Editing a nanobody against a phage tail-collar fibre protein

The target was a phage tail-collar fibre protein from Salibacterium, or possibly one domain of it: MAVKKAVTITRRTKSAEASAGVDTLTAIAQVGWGDGGHDSSTGDVNDPDPDGTQAAGEFLVKDIENVTVNGTNAVIEVVLSADEGNGRNISSVALYDEDADPVVFVNFSPKGKDSDTIIEIDLTEEH

The binder began as this nanobody: QVQLVESGGGLVQPGGSLRLSCAASGIDFRISAAGWYRQAPGKQRELVARSDSRGRAGYADSVKGRFTISRDNDKSTVYLQMNSLKPEDTAVYYCNINYKYIDDPKLRTSWGQGTQVTVSS

Here is the predicted structure of the unmutated complex.
């Protein structure tokens, strides 16, 4: 499965502000799921736009249940449930912080979703 | 809970304009992000426009250059200015917001009930 990932310019800016003592860095709070992370004609994975505001083709945003720290990484478990996203080719995910600002965009090879499937992804914010 | 009421929908001719409003009501809250979604008959809901907490706007390709999201935080109201409307824009439009209560770091979400936009001659 091809995967392309970008930390957003907004997150990088907020990290710099935190390092400079201007503000504090807000926690990761929500996941956005989308079906626009791939080229519909070729199936190729699109480069995520680090200056974007939402997941490509975003159709659902939900609260994150689990964030853990493993070494220098924040690890975020995200789940697309059996009743969510059915009939779509899932190919994008975004993380948002407690201000609803984008943190990371991840695009990946499209995965067909139906009511018999659950999609689970572990996302890492590396530091 | 923060409740949303959309208004401003209606019937308009192709090439016309509408301005949707989404009024948020509640006690001691602040809007972080806001968005507009639409759902046409027989189609899946799609994101139309979103404004993040820093005021950056993103748009679906199908509406870029024609639609503008804005908001007035003092009135707790989110707007969608829709220009150069096409029959393909016919849908129920829903707003949503991400918000926080004062002194509560939990990010919360609320959705409106929807307003119909119909573009036909």
């Amino acid at each position: 499965m091809a995967v392309k990932k970008a930390v957003t310019i907004t997150r990088r800016t907020k990290s710099a502000e935190a390092s400079a003592g201007v503000d504090t860095l807000t926690a990761i709070a929500q996941v956005g799921w989308g079906d626009g992370g791939h080229d519909s004609s070729t199936g190729d994975v699109n480069d995520p736009d680090p200056d974007g505001t939402q997941a490509a083709g975003e159709f659902l945003v939900k609260d994150i249940e689990n964030v853990t720290v493993n070494g220098t990484n924040a690890v975020i478990e995200v789940v697309l449930s059996a009743d969510e996203g059915n009939g779509r080719n899932i190919s994008s995910v975004a993380l948002y912080d407690e201000d609803a600002d984008p943190v990371v965009f991840v695009n990946f090879s499209p995965k067909g979703k139906d009511s018999d499937t659950i999609i689970e992804i572990d996302l890492t914010e590396e530091h | 809970q923060v409740q949303l009421v959309e208004s401003g929908g209606g019937l308009v001719q192709p090439g016309g304009s509408l301005r949707l409003s989404c009024a948020a009501s509640g006690i001691d809250f602040r809007i972080s992000a806001a968005g507009w979604y639409r759902q046409a008959p027989g189609k899946q809901r799609e994101l139309v426009a979103r404004s993040d907490s820093r005021g950056r706007a993103g748009y679906a390709d199908s509406v870029k250059g024609r639609f503008t999201i804005s908001r007035d935080n003092d009135k707790s109201t989110v707007y969608l200015q829709m220009n150069s409307l096409k029959p393909e824009d016919t849908a129920v439009y829903y707003c949503n917001i991400n918000y926080k209560y004062i002194d509560d770091p939990k990010l919360r979400t609320s959705w409106g009930q929807g307003t119909q936009v119909t573009v036909s001659s």

The site was rich in acidic residues. The target's Glu98, Asp99 and Asp101 shared a loop with Ala100 and faced the nanobody's CDR loops, while the nanobody's framework reached target Glu58 and Arg88. Numbering here runs sequentially along each chain, without an antibody scheme. All structures and binding changes were computed rather than measured, so they may be mistaken.

The first mutant was Asp52Asn, in CDR2, and computed binding went up sharply. The binder's aspartate had sat close to target Asp101, negative against negative. Asparagine, similar in shape but neutral, hydrogen-bonded to Asp101 and rested against target Ala100. Turning a repulsion into a hydrogen bond probably explained the gain, and this became the working design.

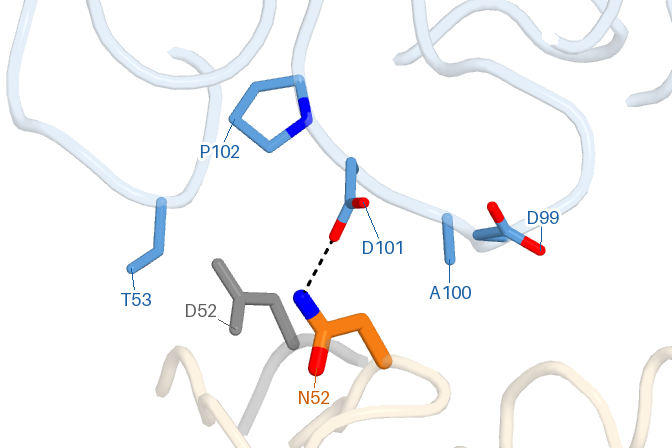
Asp52Asn beside target Ala100 and Asp101, with the old side chain gray, the new one orange and target residues blue. Dashes in these pictures mark polar contacts in a single prediction; some don't hold up in repeat predictions, and the text doesn't count them.

Arg50Phe, also in CDR2, was strongly disfavored by the calculation. In the working design, the arginine hydrogen-bonded to target Gln30 and lay against target Val61. A phenyl ring has neither the charge nor the hydrogen-bond donors, which may have mattered, but the mutant could not be placed reliably on the target.

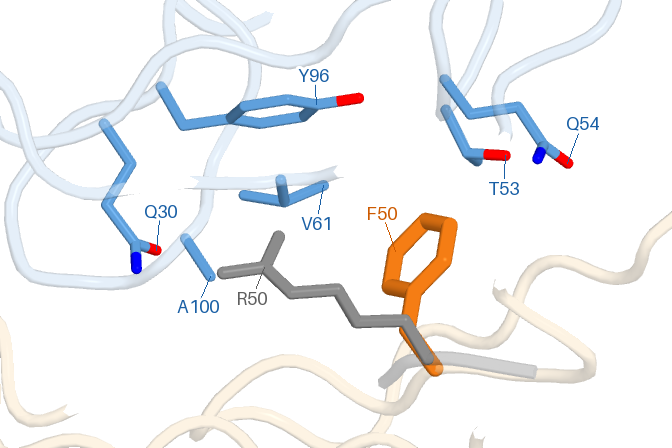
Arg50Phe overlaid on the earlier pose, near target Gln30, Val61 and Tyr96.

With Arg56Ile, further along CDR2, computed binding went up. The arginine had touched target Thr53 and hydrogen-bonded to the backbone of target Asp51. Isoleucine kept only the Thr53 contact, so the contacts alone did not explain the gain; perhaps a less flexible side chain cost less to hold in place. The edit was carried forward.

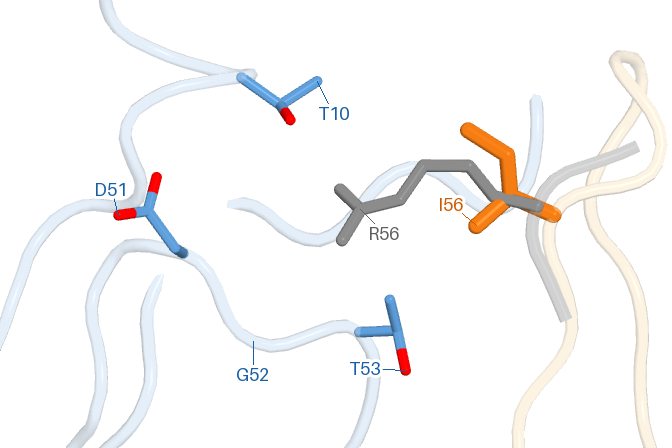
Arg56Ile with target Thr10, Asp51 and Thr53.

Arg50Ser + Lys100Asn + Leu107Tyr sent computed binding far down. Besides removing the binder's Arg50, it replaced two CDR3 residues that met target Glu98, the lysine through a salt bridge and the leucine through packing. No dependable pose emerged, and the loss could not be assigned to any one edit.

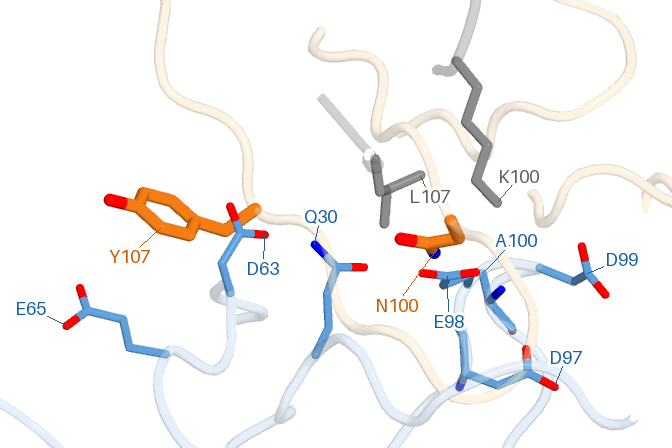
Leu107Tyr and Lys100Asn overlaid on the earlier pose, near target Glu98 and Asp99.

The calculation heavily disfavored Ser32Asn + Asn52Asp + Ile56Arg. In CDR1, position 32 traded a hydrogen bond to the backbone of target Glu98 for contact with target Asp99. The other edits restored the starting residues, putting like charges together again at target Asp101. Although the binder's Arg56 regained polar contacts, the nanobody shifted, and its framework Tyr37 left target Leu60 and Val61.

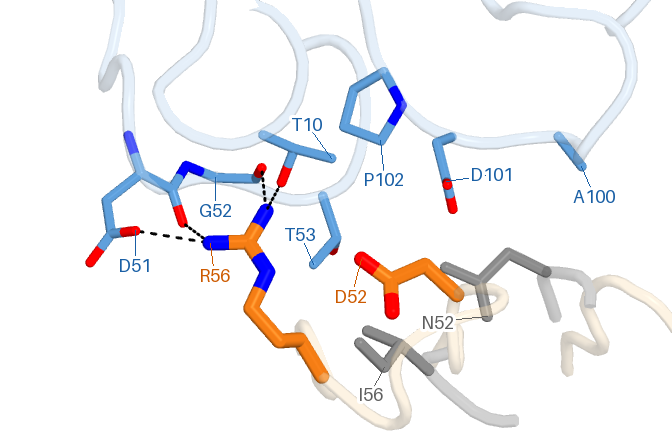
Asn52Asp and Ile56Arg with target Asp51, Thr53 and Asp101.

Next came Asn98Trp in CDR3, and computed binding fell steeply. The asparagine had hydrogen-bonded to target Gln30, whereas the tryptophan pressed against target Gln30 and Val61. The binder's Tyr37 again lost its hold on target Leu60 and Val61, suggesting that, in this sequence, the large ring settled where it disturbed the framework contacts.

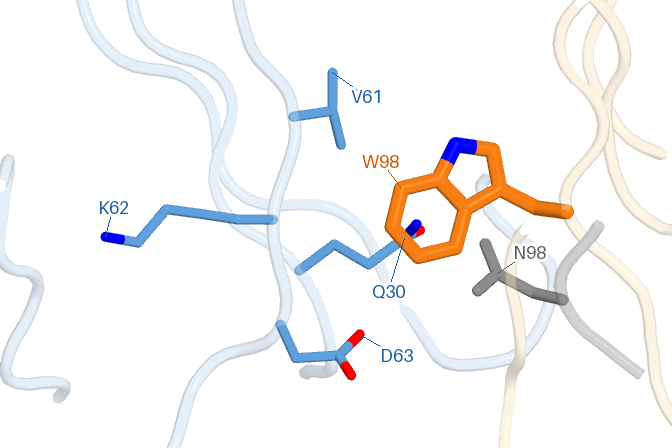
Asn98Trp with target Gln30, Val61 and Asp63.

Asn98Asp, at the same position, was strongly disfavored. The calculation gave no trustworthy pose, so the fate of the bond to target Gln30 was unknown. A plausible reading was that a new negative charge sat poorly near target Asp63.

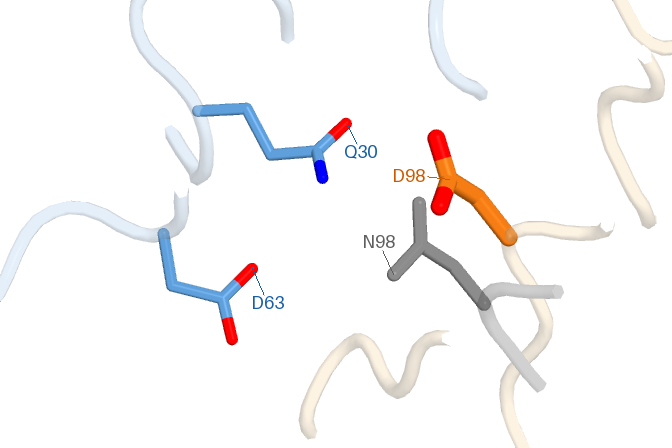
Asn98Asp with target Gln30 and Asp63.

Ala57Thr, in CDR2, brought a large drop in computed binding. Both side chains only grazed target Thr53, so the local contacts offered no explanation. The whole binder moved, however: its Tyr37 left target Leu60 and Val61 for Glu58, and its Gln44 lost a hydrogen bond to the backbone of target Asp83.

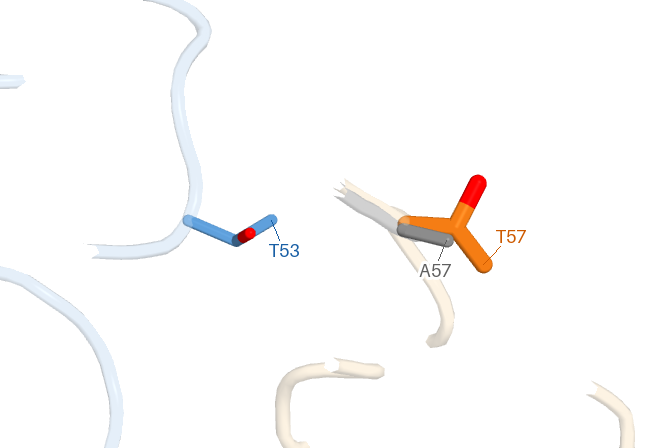
Ala57Thr beside target Thr53, with the old binder overlaid on the new pose.

For Asn52Val, computed binding went down. Valine's side chain could not replace the asparagine's hydrogen bond to target Asp101, and it lay instead against target Thr53 and Pro102, in a different pose. Position 52 thus seemed to benefit from a hydrogen-bond donor as well as from losing its negative charge.

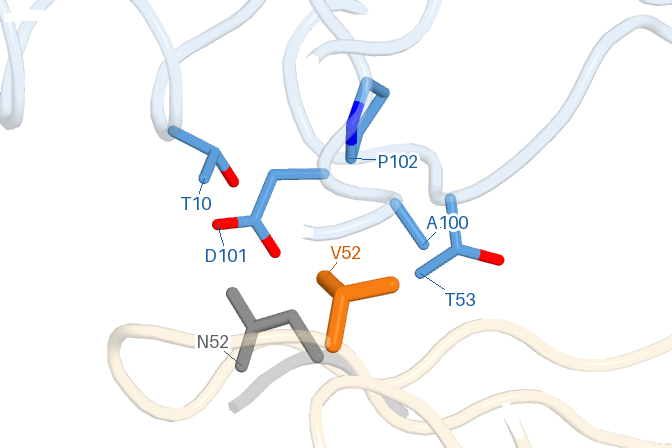
Asn52Val near target Thr53, Asp101 and Pro102, with the old binder overlaid on the new pose.

Ser32Lys + Asn98Trp + Arg108Lys was favored by the calculation. Lys32 exchanged the serine's bond to the target backbone for a salt bridge with target Asp99. Trp98 gave up the asparagine's hydrogen bond and lay against target Gln30, Lys62 and Asp63, this time without dislodging the binder's Tyr37. Position 108 made no lasting contact before or after. Since tryptophan alone had been strongly disfavored, its effect apparently depended on the accompanying edits. All three entered the working design.

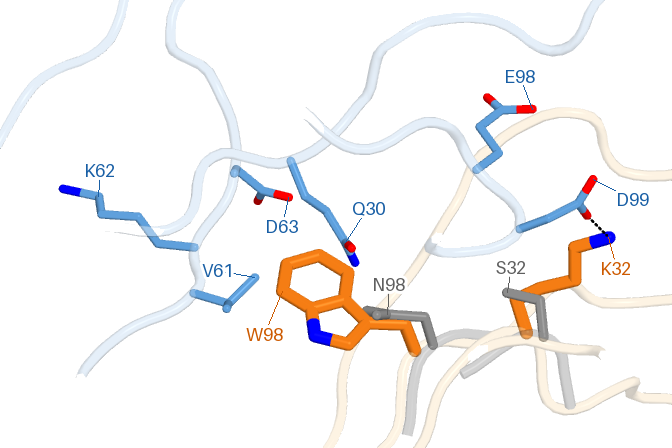
Ser32Lys and Asn98Trp with target Gln30, Asp63, Glu98 and Asp99.

With Arg30Glu + Pro105Ile + Leu107Arg, computed binding rose. The binder's Arg107 kept the leucine's packing against target Glu98 and added a hydrogen bond to its backbone, bringing positive charge to the acidic loop. Binder position 30 stayed out of steady contact, and position 105 lost only a glancing touch on Glu98. Elsewhere, the binder's Asn52 gained a bond to the backbone of target Ala100. Arg107 offered a plausible explanation, but no mutant isolated it, and the edits were kept together.

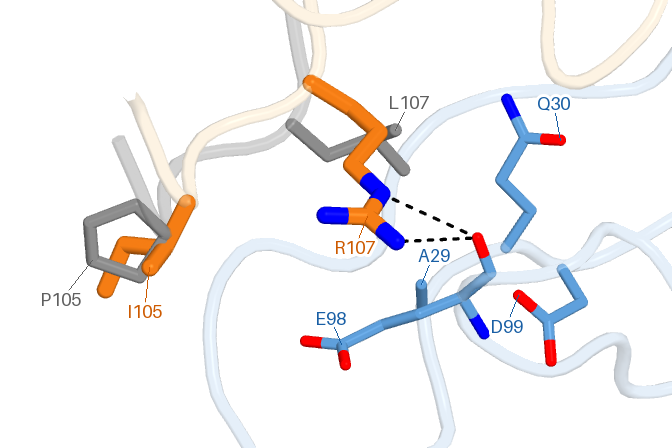
Leu107Arg and Pro105Ile with target Gln30, Glu98 and Asp99.

Arg50Lys + Gly58Gln + Tyr59Ser lowered computed binding. Lysine kept the positive charge but turned from the arginine's target partners, Gln30 and Val61, to Glu58 and Tyr96. The binder's Gln58 added a hydrogen bond to target Thr53, and its Ser59 preserved a backbone bond to target Gln54. New polar contacts were evidently not enough, though the responsible edit remained uncertain.

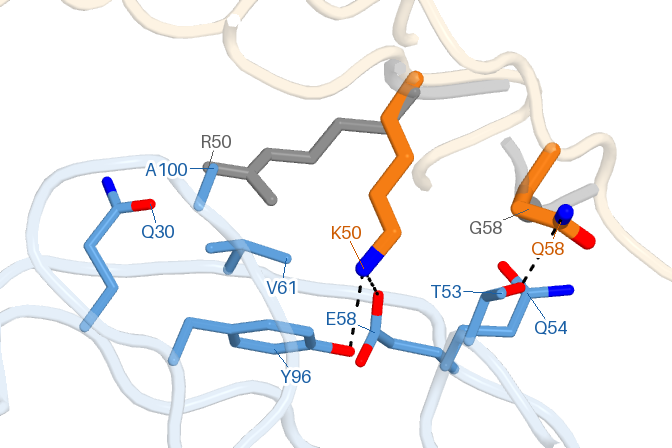
Arg50Lys and Gly58Gln with target Gln30, Thr53, Glu58 and Tyr96.

The reversal Trp98Asn was strongly disfavored. In the working design, the tryptophan now spread across target Ala29, Gln30, Glu98 and Ala100 and hydrogen-bonded to target Asp63. Asparagine reached only the backbone of target Glu98. The pose slid, costing the binder its Lys32 salt bridge and its Tyr37 contacts with target Leu60 and Val61. In these surroundings, the ring appeared to anchor the interface.

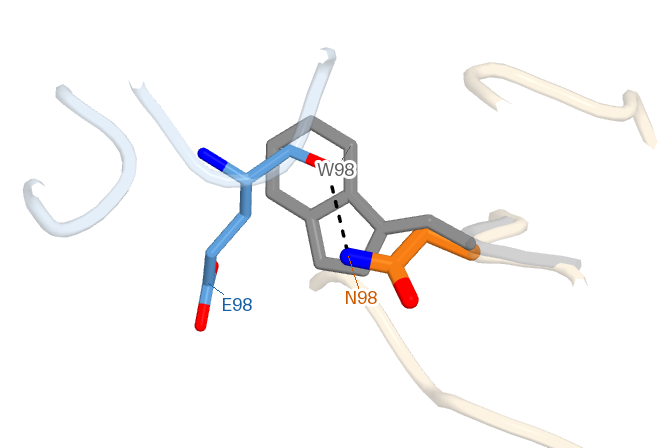
Trp98Asn beside target Glu98, with the old binder overlaid on the new pose.

Ile56Val left computed binding essentially unchanged. One carbon shorter, valine still touched target Thr53 but no longer reached target Pro102, which suggested that the latter contact added little. The working design retained isoleucine.

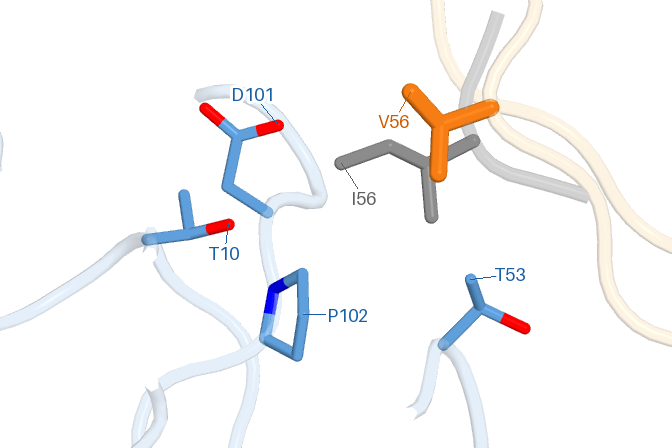
Ile56Val with target Thr53 and Pro102.

After Tyr59Gln + Trp98Tyr + Arg107Glu, computed binding dropped sharply. The binder's Gln59 kept the backbone bond to target Gln54. Its Tyr98 still met target Gln30 and Glu98, but covered less than tryptophan and lacked the bond to target Asp63. Its Glu107 set a negative charge beside target Glu98, where arginine had made a hydrogen bond. Both the smaller ring and the repulsion could have contributed.

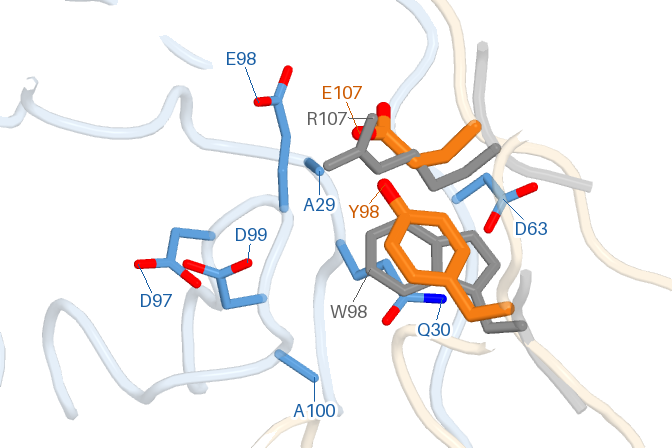
Trp98Tyr and Arg107Glu with target Gln30, Asp63 and Glu98.

Arg50Asn + Ile56Leu + Gly58Asp was heavily disfavored by the calculation. It removed the arginine that held target Gln30 and Val61, reshaped the side chain against target Thr53 and Pro102, and added an acid where glycine had just brushed the target. The modelled placement was too uncertain to show new contacts.

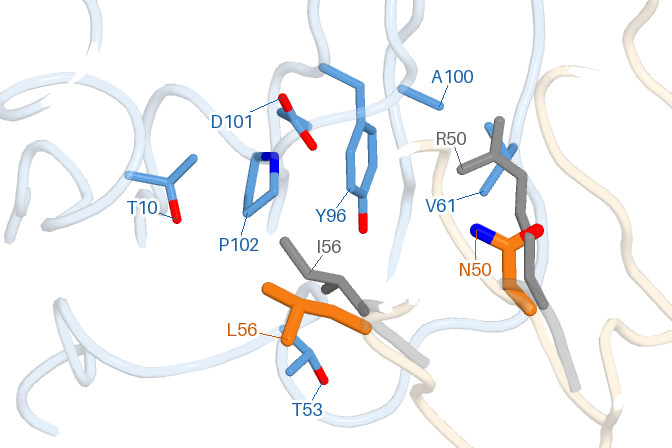
Arg50Asn and Ile56Leu overlaid on the earlier pose, near target Thr53, Val61 and Pro102.

The best design overall carried Arg30Glu + Ser32Lys + Asp52Asn + Arg56Ile + Asn98Trp + Pro105Ile + Leu107Arg + Arg108Lys. Its computed binding was far above that of the start, and its interface was predicted with confidence.

Its sequence was: QVQLVESGGGLVQPGGSLRLSCAASGIDFEIKAAGWYRQAPGKQRELVARSNSRGIAGYADSVKGRFTISRDNDKSTVYLQMNSLKPEDTAVYYCNIWYKYIDDIKRKTSWGQGTQVTVSS

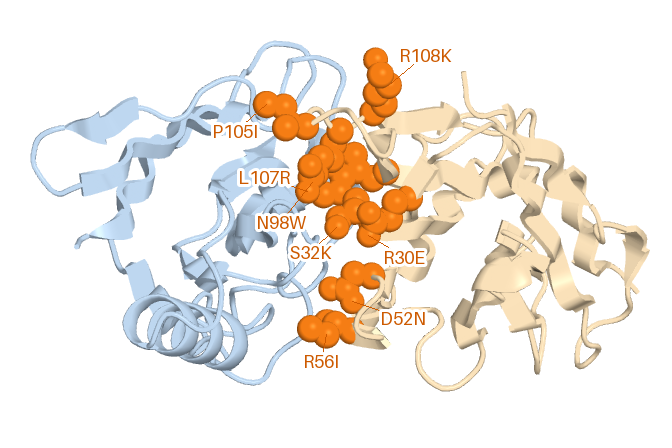
The whole final complex, with the target pale blue, the binder pale orange and the side chains that differ from the start as orange spheres.

Taken together, the predictions favored a binder that met the target's acidic loop, from Glu98 to Asp101, with hydrogen-bond donors and positive charge. The clearest case was a neutral amide at binder position 52. Lysine at 32 and arginine at 107 fitted the same pattern, though each arrived with other edits. The predictions also favored a branched hydrophobic residue at 56, against target Thr53, and arginine at 50, against target Gln30 and Val61; every mutant lacking that arginine was disfavored, although only phenylalanine was tried alone. Tryptophan at 98 gave broad packing and a bond to target Asp63, but was favored only in company with other edits, among them Lys32.

What the predictions argued against was an acid at binder position 52 or 98, and probably at 107, along with threonine in place of the small alanine at 57. Several large losses also coincided with the framework slipping from its place. The favored arrangement kept the binder's Tyr37 against target Leu60 and Val61, its Gln44 at the target loop around Asn86, and its Leu47 paired with the backbone of target Phe59.